Mutating a minibinder against a Paenibacillus protein

The target was the phage ABA sandwich domain-containing protein from Paenibacillus.

Target sequence: MRTDEIVDKWRSMTLRERDVWVAEVIFGYKTFGQFYTPEGVRVLIPCYTTLYCRDVLKVMPGELYIYRCGDDSVYVASFGQSAEEYCLECGENSFDVHYQGESNTLEDAICLAAMIAKLRTVID

Starting binder sequence: NKLQKLLEALARLLDDEDDDFDLDALFAIAAAVDDDDDDDFSLSLYIYDADGELIFSNKKLPPKKRRRHQRFIKRHKPKKNPKFFIFLYFRNQ

This is the structural model for those sequences.
Amino acid sequence: MRTDEIVDKWRSMTLRERDVWVAEVIFGYKTFGQFYTPEGVRVLIPCYTTLYCRDVLKVMPGELYIYRCGDDSVYVASFGQSAEEYCLECGENSFDVHYQGESNTLEDAICLAAMIAKLRTVID
Amino acid sequence: NKLQKLLEALARLLDDEDDDFDLDALFAIAAAVDDDDDDDFSLSLYIYDADGELIFSNKKLPPKKRRRHQRFIKRHKPKKNPKFFIFLYFRNQ
């Protein structure tokens, strides 16, 4: 998916719909409504966008960069690796890989950035 | 939930317009996350102010990594002048 498509879909979702999508994409769970069945036991999908953002952080590789835009009260989270090689064409480090998510809460921004990182880099 | 408390502290730091940053409280929270045996992860946390100066570090910061953070901040500086830039790393030891 393109980043714009991921963002548009995310913004059309409720927080619980986002949590379910995180479970499917980031954790690979097969979901049934708001549940998944580890070891045959029905378990409620964690609230990744609020109380369980930590589970996303523990499984996401790479660097996490965070800041907030004061005027809009928007948190920005970005996963990726900064390019360490100089690009002769642009005169700057041009090989940065960034998966940036923006939201009114830090946890939601982190989850969105993680979704972008997973959905943009899934090759298989 | 030690890591969730860290995220809440970072969000409060980013949201705070005029208050002094409580570095001692943040250091204690970061240390508690780093000591969590259940996950066996190492937490590295680096915070830069709006001028790109390092104002918090819970681990050693090699000069190469500091320069990379500062180049990233300069290159990706947002239009709306954030007060702080946070770099956060989780690594399996």

Every structure and binding outcome here was computed, and none was measured.

Introducing the mutation of proline 78 to isoleucine into a binder loop increased predicted affinity. The proline had rested against the target's Tyr67, whereas isoleucine found no lasting partner. The binder's His76 now met that tyrosine, and its Lys80 formed a backbone hydrogen bond with target Gly70, so removing the rigid proline may have let the loop settle more favorably. This design became the template, the basis for further mutations.

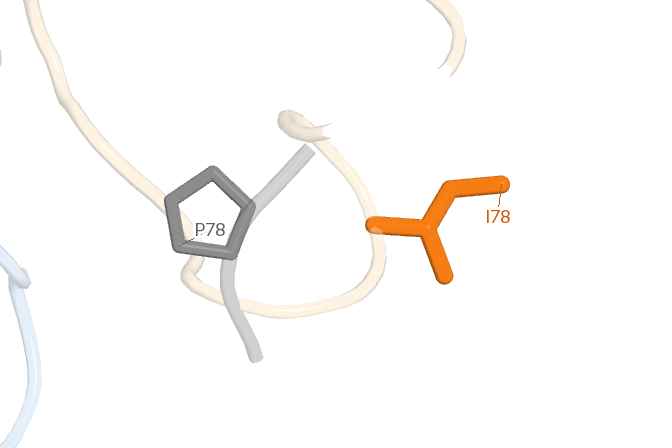
Proline 78 to isoleucine, with the old side chain in gray and the new in orange; target residues, otherwise blue, are too distant to appear. These views use one predicted model apiece and draw its polar contacts as dashes; the text goes by what most predictions agree on, which may be fewer bonds.

The binder was next modified through histidine 69 to arginine, in its third helix, and its modelled affinity held steady. A hydrogen bond to target Glu63 became a salt bridge, but the binder's Arg68 lost its own bridge to that glutamate. One charge pair apparently replaced another, and the template was kept.

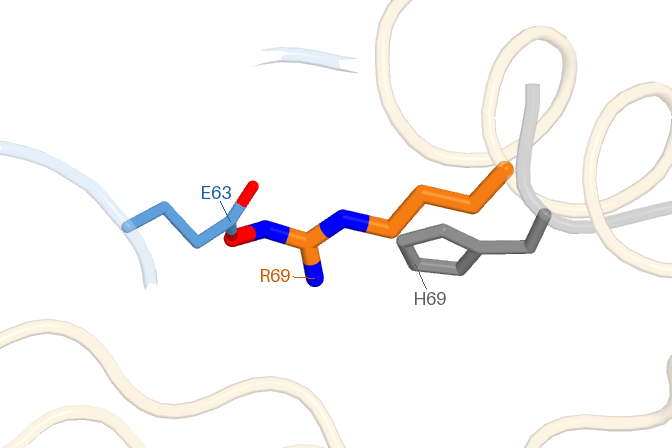
Histidine 69 to arginine, beside target Glu63.

When phenylalanine 87 was changed to leucine, predicted binding stayed about the same. Leucine, on the binder's third strand, still lay against target Tyr65 but no longer reached Glu63. A smaller hydrophobic group seemed sufficient, though it was not adopted.

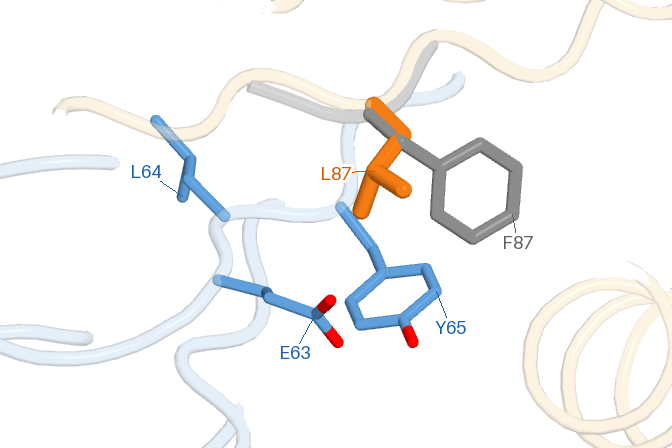
Phenylalanine 87 to leucine, with target Glu63, Leu64 and Tyr65.

Introducing histidine 69 to asparagine and arginine 71 to leucine left computed affinity unchanged. These third-helix positions lost, respectively, a hydrogen bond to target Glu63 and contact with target Phe95. A new backbone hydrogen bond between binder Phe90 and target Gly62 may have compensated. Neither mutation was retained.

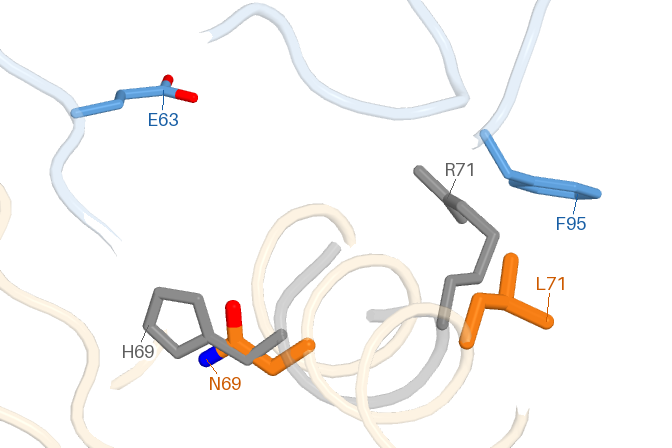
Histidine 69 to asparagine and arginine 71 to leucine, with target Glu63 and Phe95.

The first helix was modified through alanine 11 to serine, and expected affinity held level. Alanine had sat against the target's Leu106, while the more polar serine only grazed that residue and Tyr75. Loosening this small contact appeared to matter little, and the template stood.

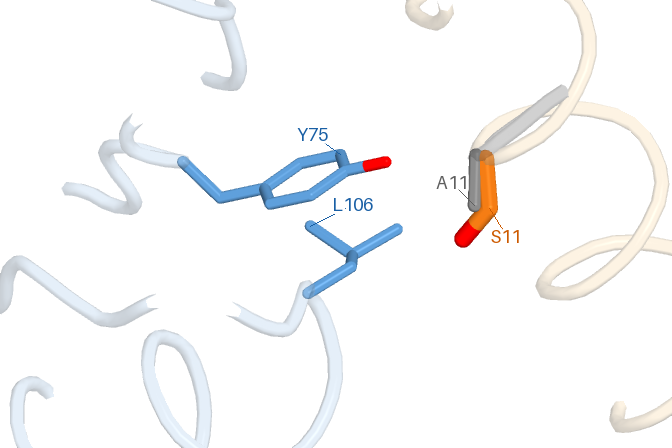
Alanine 11 to serine, near target Tyr75 and Leu106.

When glutamine 4 to methionine and aspartate 39 to glycine were introduced, modelled binding remained much the same. In the first helix, methionine traded a hydrogen bond to target Glu107 for close contact with Leu51, Cys53, Arg54 and Glu107 itself. Glycine gave up a loop salt bridge to target Lys58, but the binder's neighboring Asp38 took over, perhaps cushioning the loss. The pair was set aside.

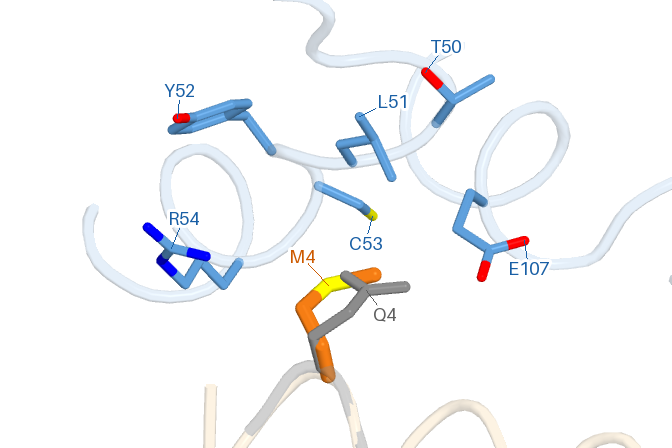
Glutamine 4 to methionine, with target Leu51, Cys53, Arg54 and Glu107.

Introducing leucine 14 to isoleucine and phenylalanine 72 to glutamine sharply decreased predicted affinity. On the first helix, residue 14 kept target Arg68 and Tyr75 but exchanged Tyr67 for Ile66. On the third, residue 72 kept target Tyr65 and lost Tyr67, as the binder's Phe85 also left that ring. Branching close to the backbone at 14, or a polar amide against an aromatic surface at 72, could have been responsible, but the step did not separate them. Both were discarded.

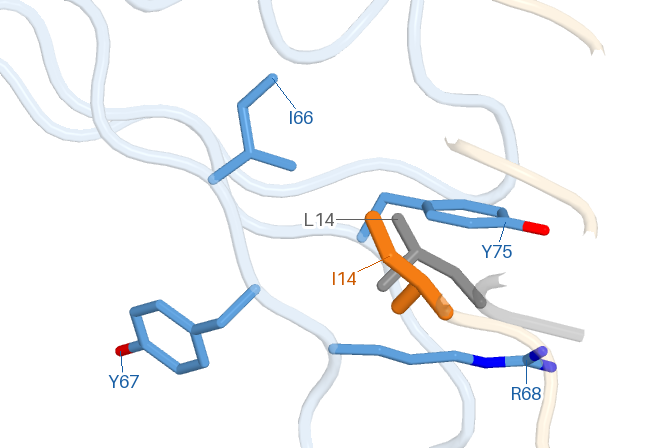
Leucine 14 to isoleucine, with target Ile66, Tyr67, Arg68 and Tyr75.

The first strand was altered through phenylalanine 41 to leucine, and computed affinity held steady. Either side chain leaned on target Lys58, suggesting that this contact needed no aromatic ring. The template kept its phenylalanine.

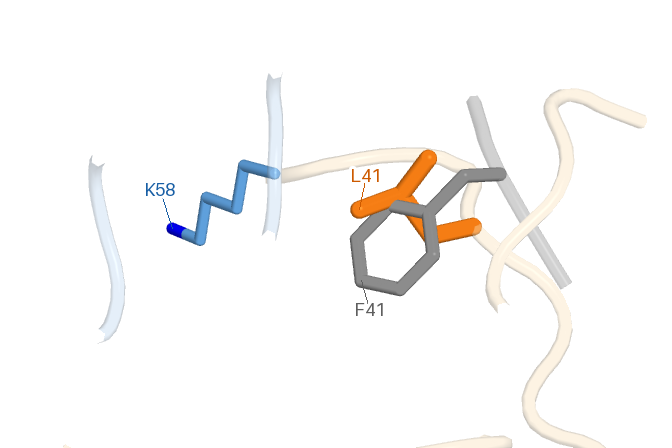
Phenylalanine 41 to leucine, beside target Lys58.

When alanine 11 to lysine and phenylalanine 72 to isoleucine were introduced, predicted binding improved. Lysine preserved the contact with target Leu106 and added a salt bridge to Glu107, a pairing suited to its long hydrocarbon stem and charged tip. The binder's Gln4 switched its hydrogen bond from target Glu107 to Arg54. Isoleucine kept a hydrophobic group against target Tyr65 and touched His98 in place of Tyr67. Neither mutation could be credited alone, and both entered the template.

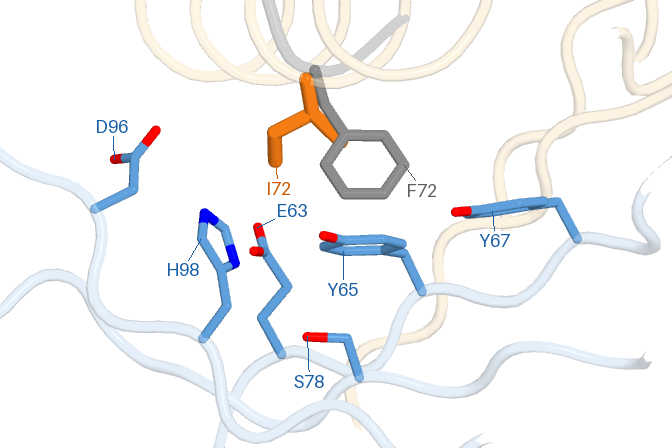
Phenylalanine 72 to isoleucine, among target residues including Tyr65, Tyr67 and His98.

Introducing leucine 14 to methionine and arginine 67 to histidine left modelled affinity where it was. The flexible, nonpolar methionine kept all of leucine's target partners and added Ile66, while binder position 67, in the third helix, made no persistent contact in either form. The template was unchanged.

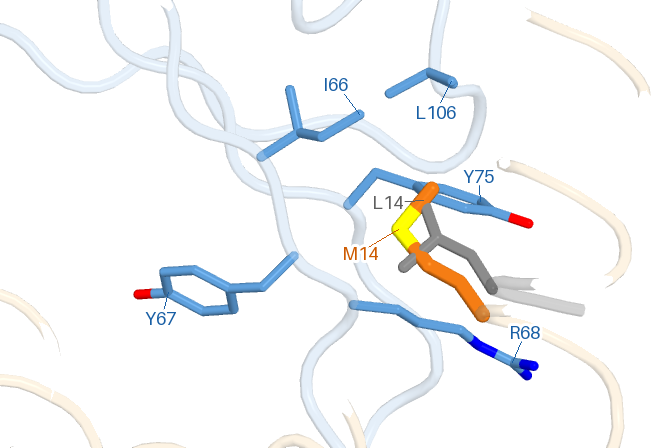
Leucine 14 to methionine, with target Ile66, Tyr67, Arg68, Tyr75 and Leu106.

The binder was then modified through aspartate 15 to glutamine, aspartate 39 to alanine, arginine 71 to asparagine and phenylalanine 85 to histidine, and its expected affinity held steady. Salt bridges to target Arg68, Lys58 and Asp96 disappeared. However, binder Gln15 kept a hydrogen bond to target Tyr75 and made a backbone-mediated one with Arg68, while His85, on the binder's third strand, left target Tyr67 to bond with Tyr65. The bridges were either dispensable or offset by the new bonds. None of these mutations was kept.

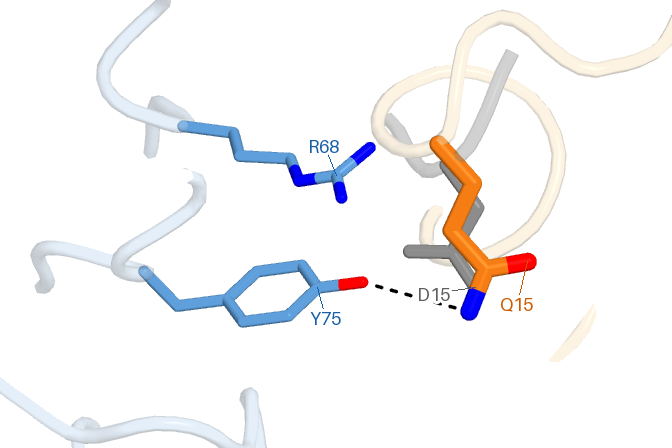
Aspartate 15 to glutamine, with target Arg68 and Tyr75.

When histidine 69 to tyrosine, histidine 76 to asparagine, proline 82 to valine and phenylalanine 90 to leucine were introduced, computed binding strengthened. Binder Tyr69 lay against target Glu63 and hydrogen-bonded to it, where histidine had only brushed it. Binder Asn76 kept a hydrogen bond to target Tyr67 and exchanged Tyr65 for Gln100. The binder's Val82 and Leu90 preserved contacts with target Tyr67 and Leu57, respectively, and its Arg75 gained a salt bridge to target Glu92. Better polar pairing along the third helix was a plausible cause, although no mutation was isolated. All four joined the template.

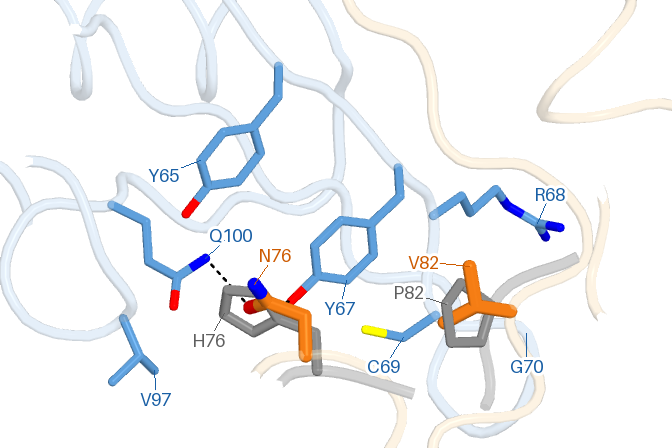
Histidine 76 to asparagine and proline 82 to valine, with target residues including Tyr65, Tyr67 and Gln100.

Introducing valine 82 to isoleucine left predicted affinity unchanged. Both loop residues rested on target Tyr67, and the extra carbon found no new partner, so valine stayed.

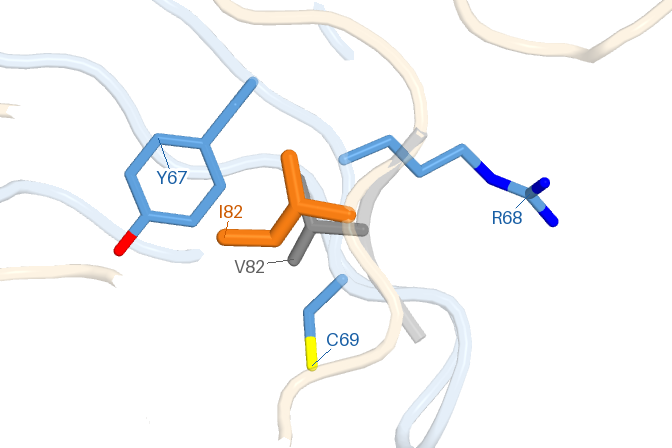
Valine 82 to isoleucine, with target Tyr67, Arg68 and Cys69.

The template was modified through glutamine 4 to tyrosine, leucine 14 to glutamine, lysine 65 to glutamine and phenylalanine 84 to tryptophan, and modelled affinity fell steeply. Binder position 4 lost its hydrogen bond to target Arg54, and position 65 its salt bridge to target Glu63. Glutamine 14 abandoned the whole target patch of Ile66, Tyr67, Arg68, Tyr75 and Leu106. The binder shifted on the target, with Trp84 on its third strand occupying much of that patch. Losing a hydrophobic anchor at 14 probably contributed, though the bulky tryptophan or the lost polar bonds could also have mattered. The design was dropped.

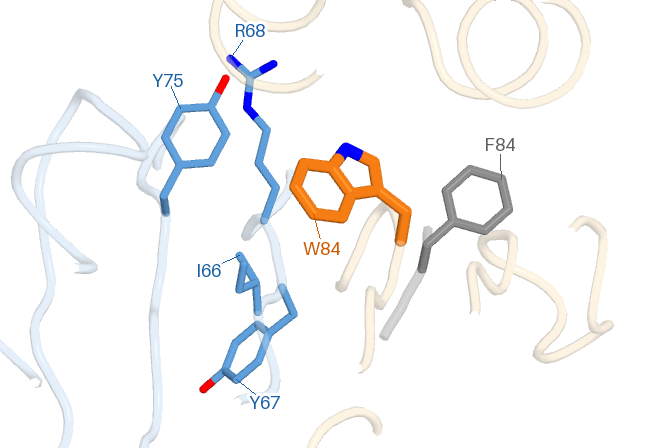
Phenylalanine 84 to tryptophan, with target Ile66, Tyr67, Arg68 and Tyr75.

When leucine 3 to tyrosine, phenylalanine 41 to leucine, tyrosine 69 to phenylalanine and phenylalanine 87 to alanine were introduced, predicted binding weakened greatly. Binder Tyr3 and Leu41 kept their predecessors' partners, but its Leu7 lost target Arg54 and Leu57, and its Gln4 no longer bonded to Arg54. Lacking a hydroxyl, binder Phe69 left target Glu63 for Tyr65, which the small Ala87 also still touched. Since leucine 41 and a lost hydrogen bond at 69 had been tolerated earlier, a disturbed first helix or thinner coverage at 87 seemed likelier causes. The template was retained.

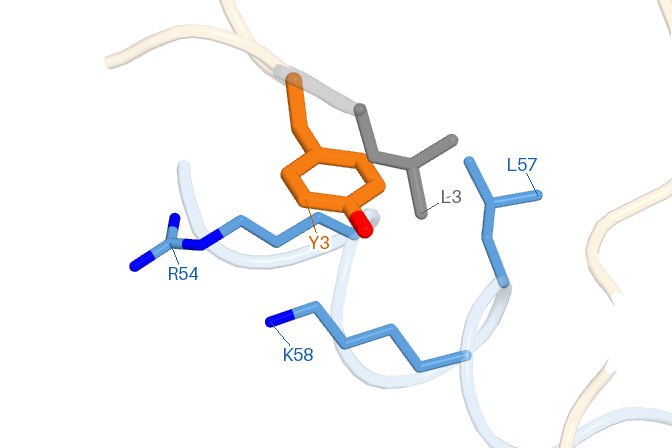
Leucine 3 to tyrosine, with target Arg54, Leu57 and Lys58.

Introducing arginine 71 to histidine and tyrosine 89 to glutamate left computed affinity about the same. Binder position 71 remained at the fringe, near target Glu92. Glutamate, on the third strand, lost contact with target Gly62 and placed a like charge beside Glu63. The contacts did not explain why this carried no evident cost, and neither mutation was adopted.

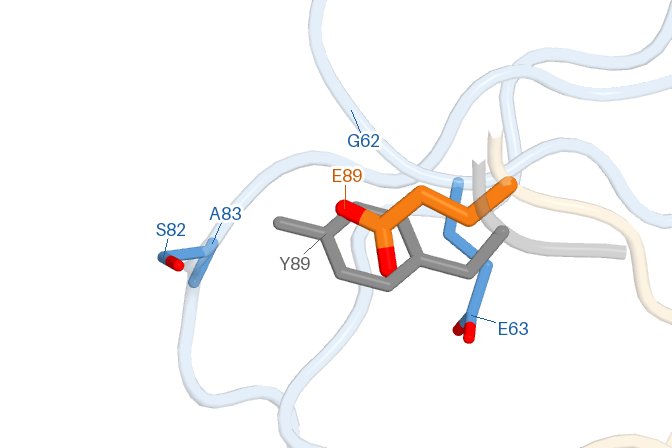
Tyrosine 89 to glutamate, with target Gly62, Glu63, Ser82 and Ala83.

The best design overall came from the twelfth step. It carried Lys11, Tyr69, Ile72, Asn76, Ile78, Val82 and Leu90, had a confidently modelled interface, and was predicted to bind far better than the starting binder.

Final binder sequence: NKLQKLLEALKRLLDDEDDDFDLDALFAIAAAVDDDDDDDFSLSLYIYDADGELIFSNKKLPPKKRRRYQRIIKRNKIKKNVKFFIFLYLRNQ

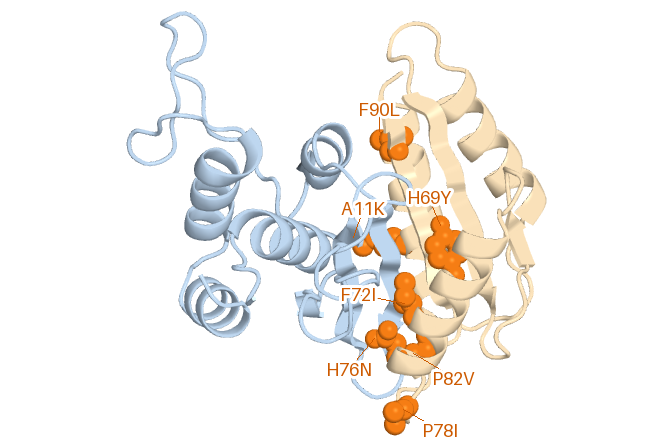
The final complex, with the target in pale blue, the binder in pale orange and side chains that differ from the start as orange spheres.

The predictions favored a binder whose third strand paired with the target's, through backbone hydrogen bonds from binder Ile86 and Leu88 to target Ile66 and Leu64, with the adjoining loop bonded to target Gly70. Hydrophobic side chains at binder positions 72 and 87 covered target Tyr65, and those at 82 and 85 covered Tyr67. The first helix fared best with leucines at 3 and 7 against the target helix bearing Arg54, and leucine or methionine at 14 beside target Tyr75 and Leu106. Phenylalanine or leucine served at binder positions 41, 87 and 90.

Around this core, the favored design matched binder Lys11 with target Glu107 and binder Asn76 with target Tyr67 and Gln100, and offered target Glu63 positive charges or hydrogen-bond donors from positions 65, 68 and 69. Isoleucine was preferred to proline at 78, while charges at 39 and 71 appeared optional. The predictions counselled against glutamine or isoleucine at 14, glutamine at 72, alanine at 87 and added bulk at 3 or 84, although each was seen only alongside other mutations.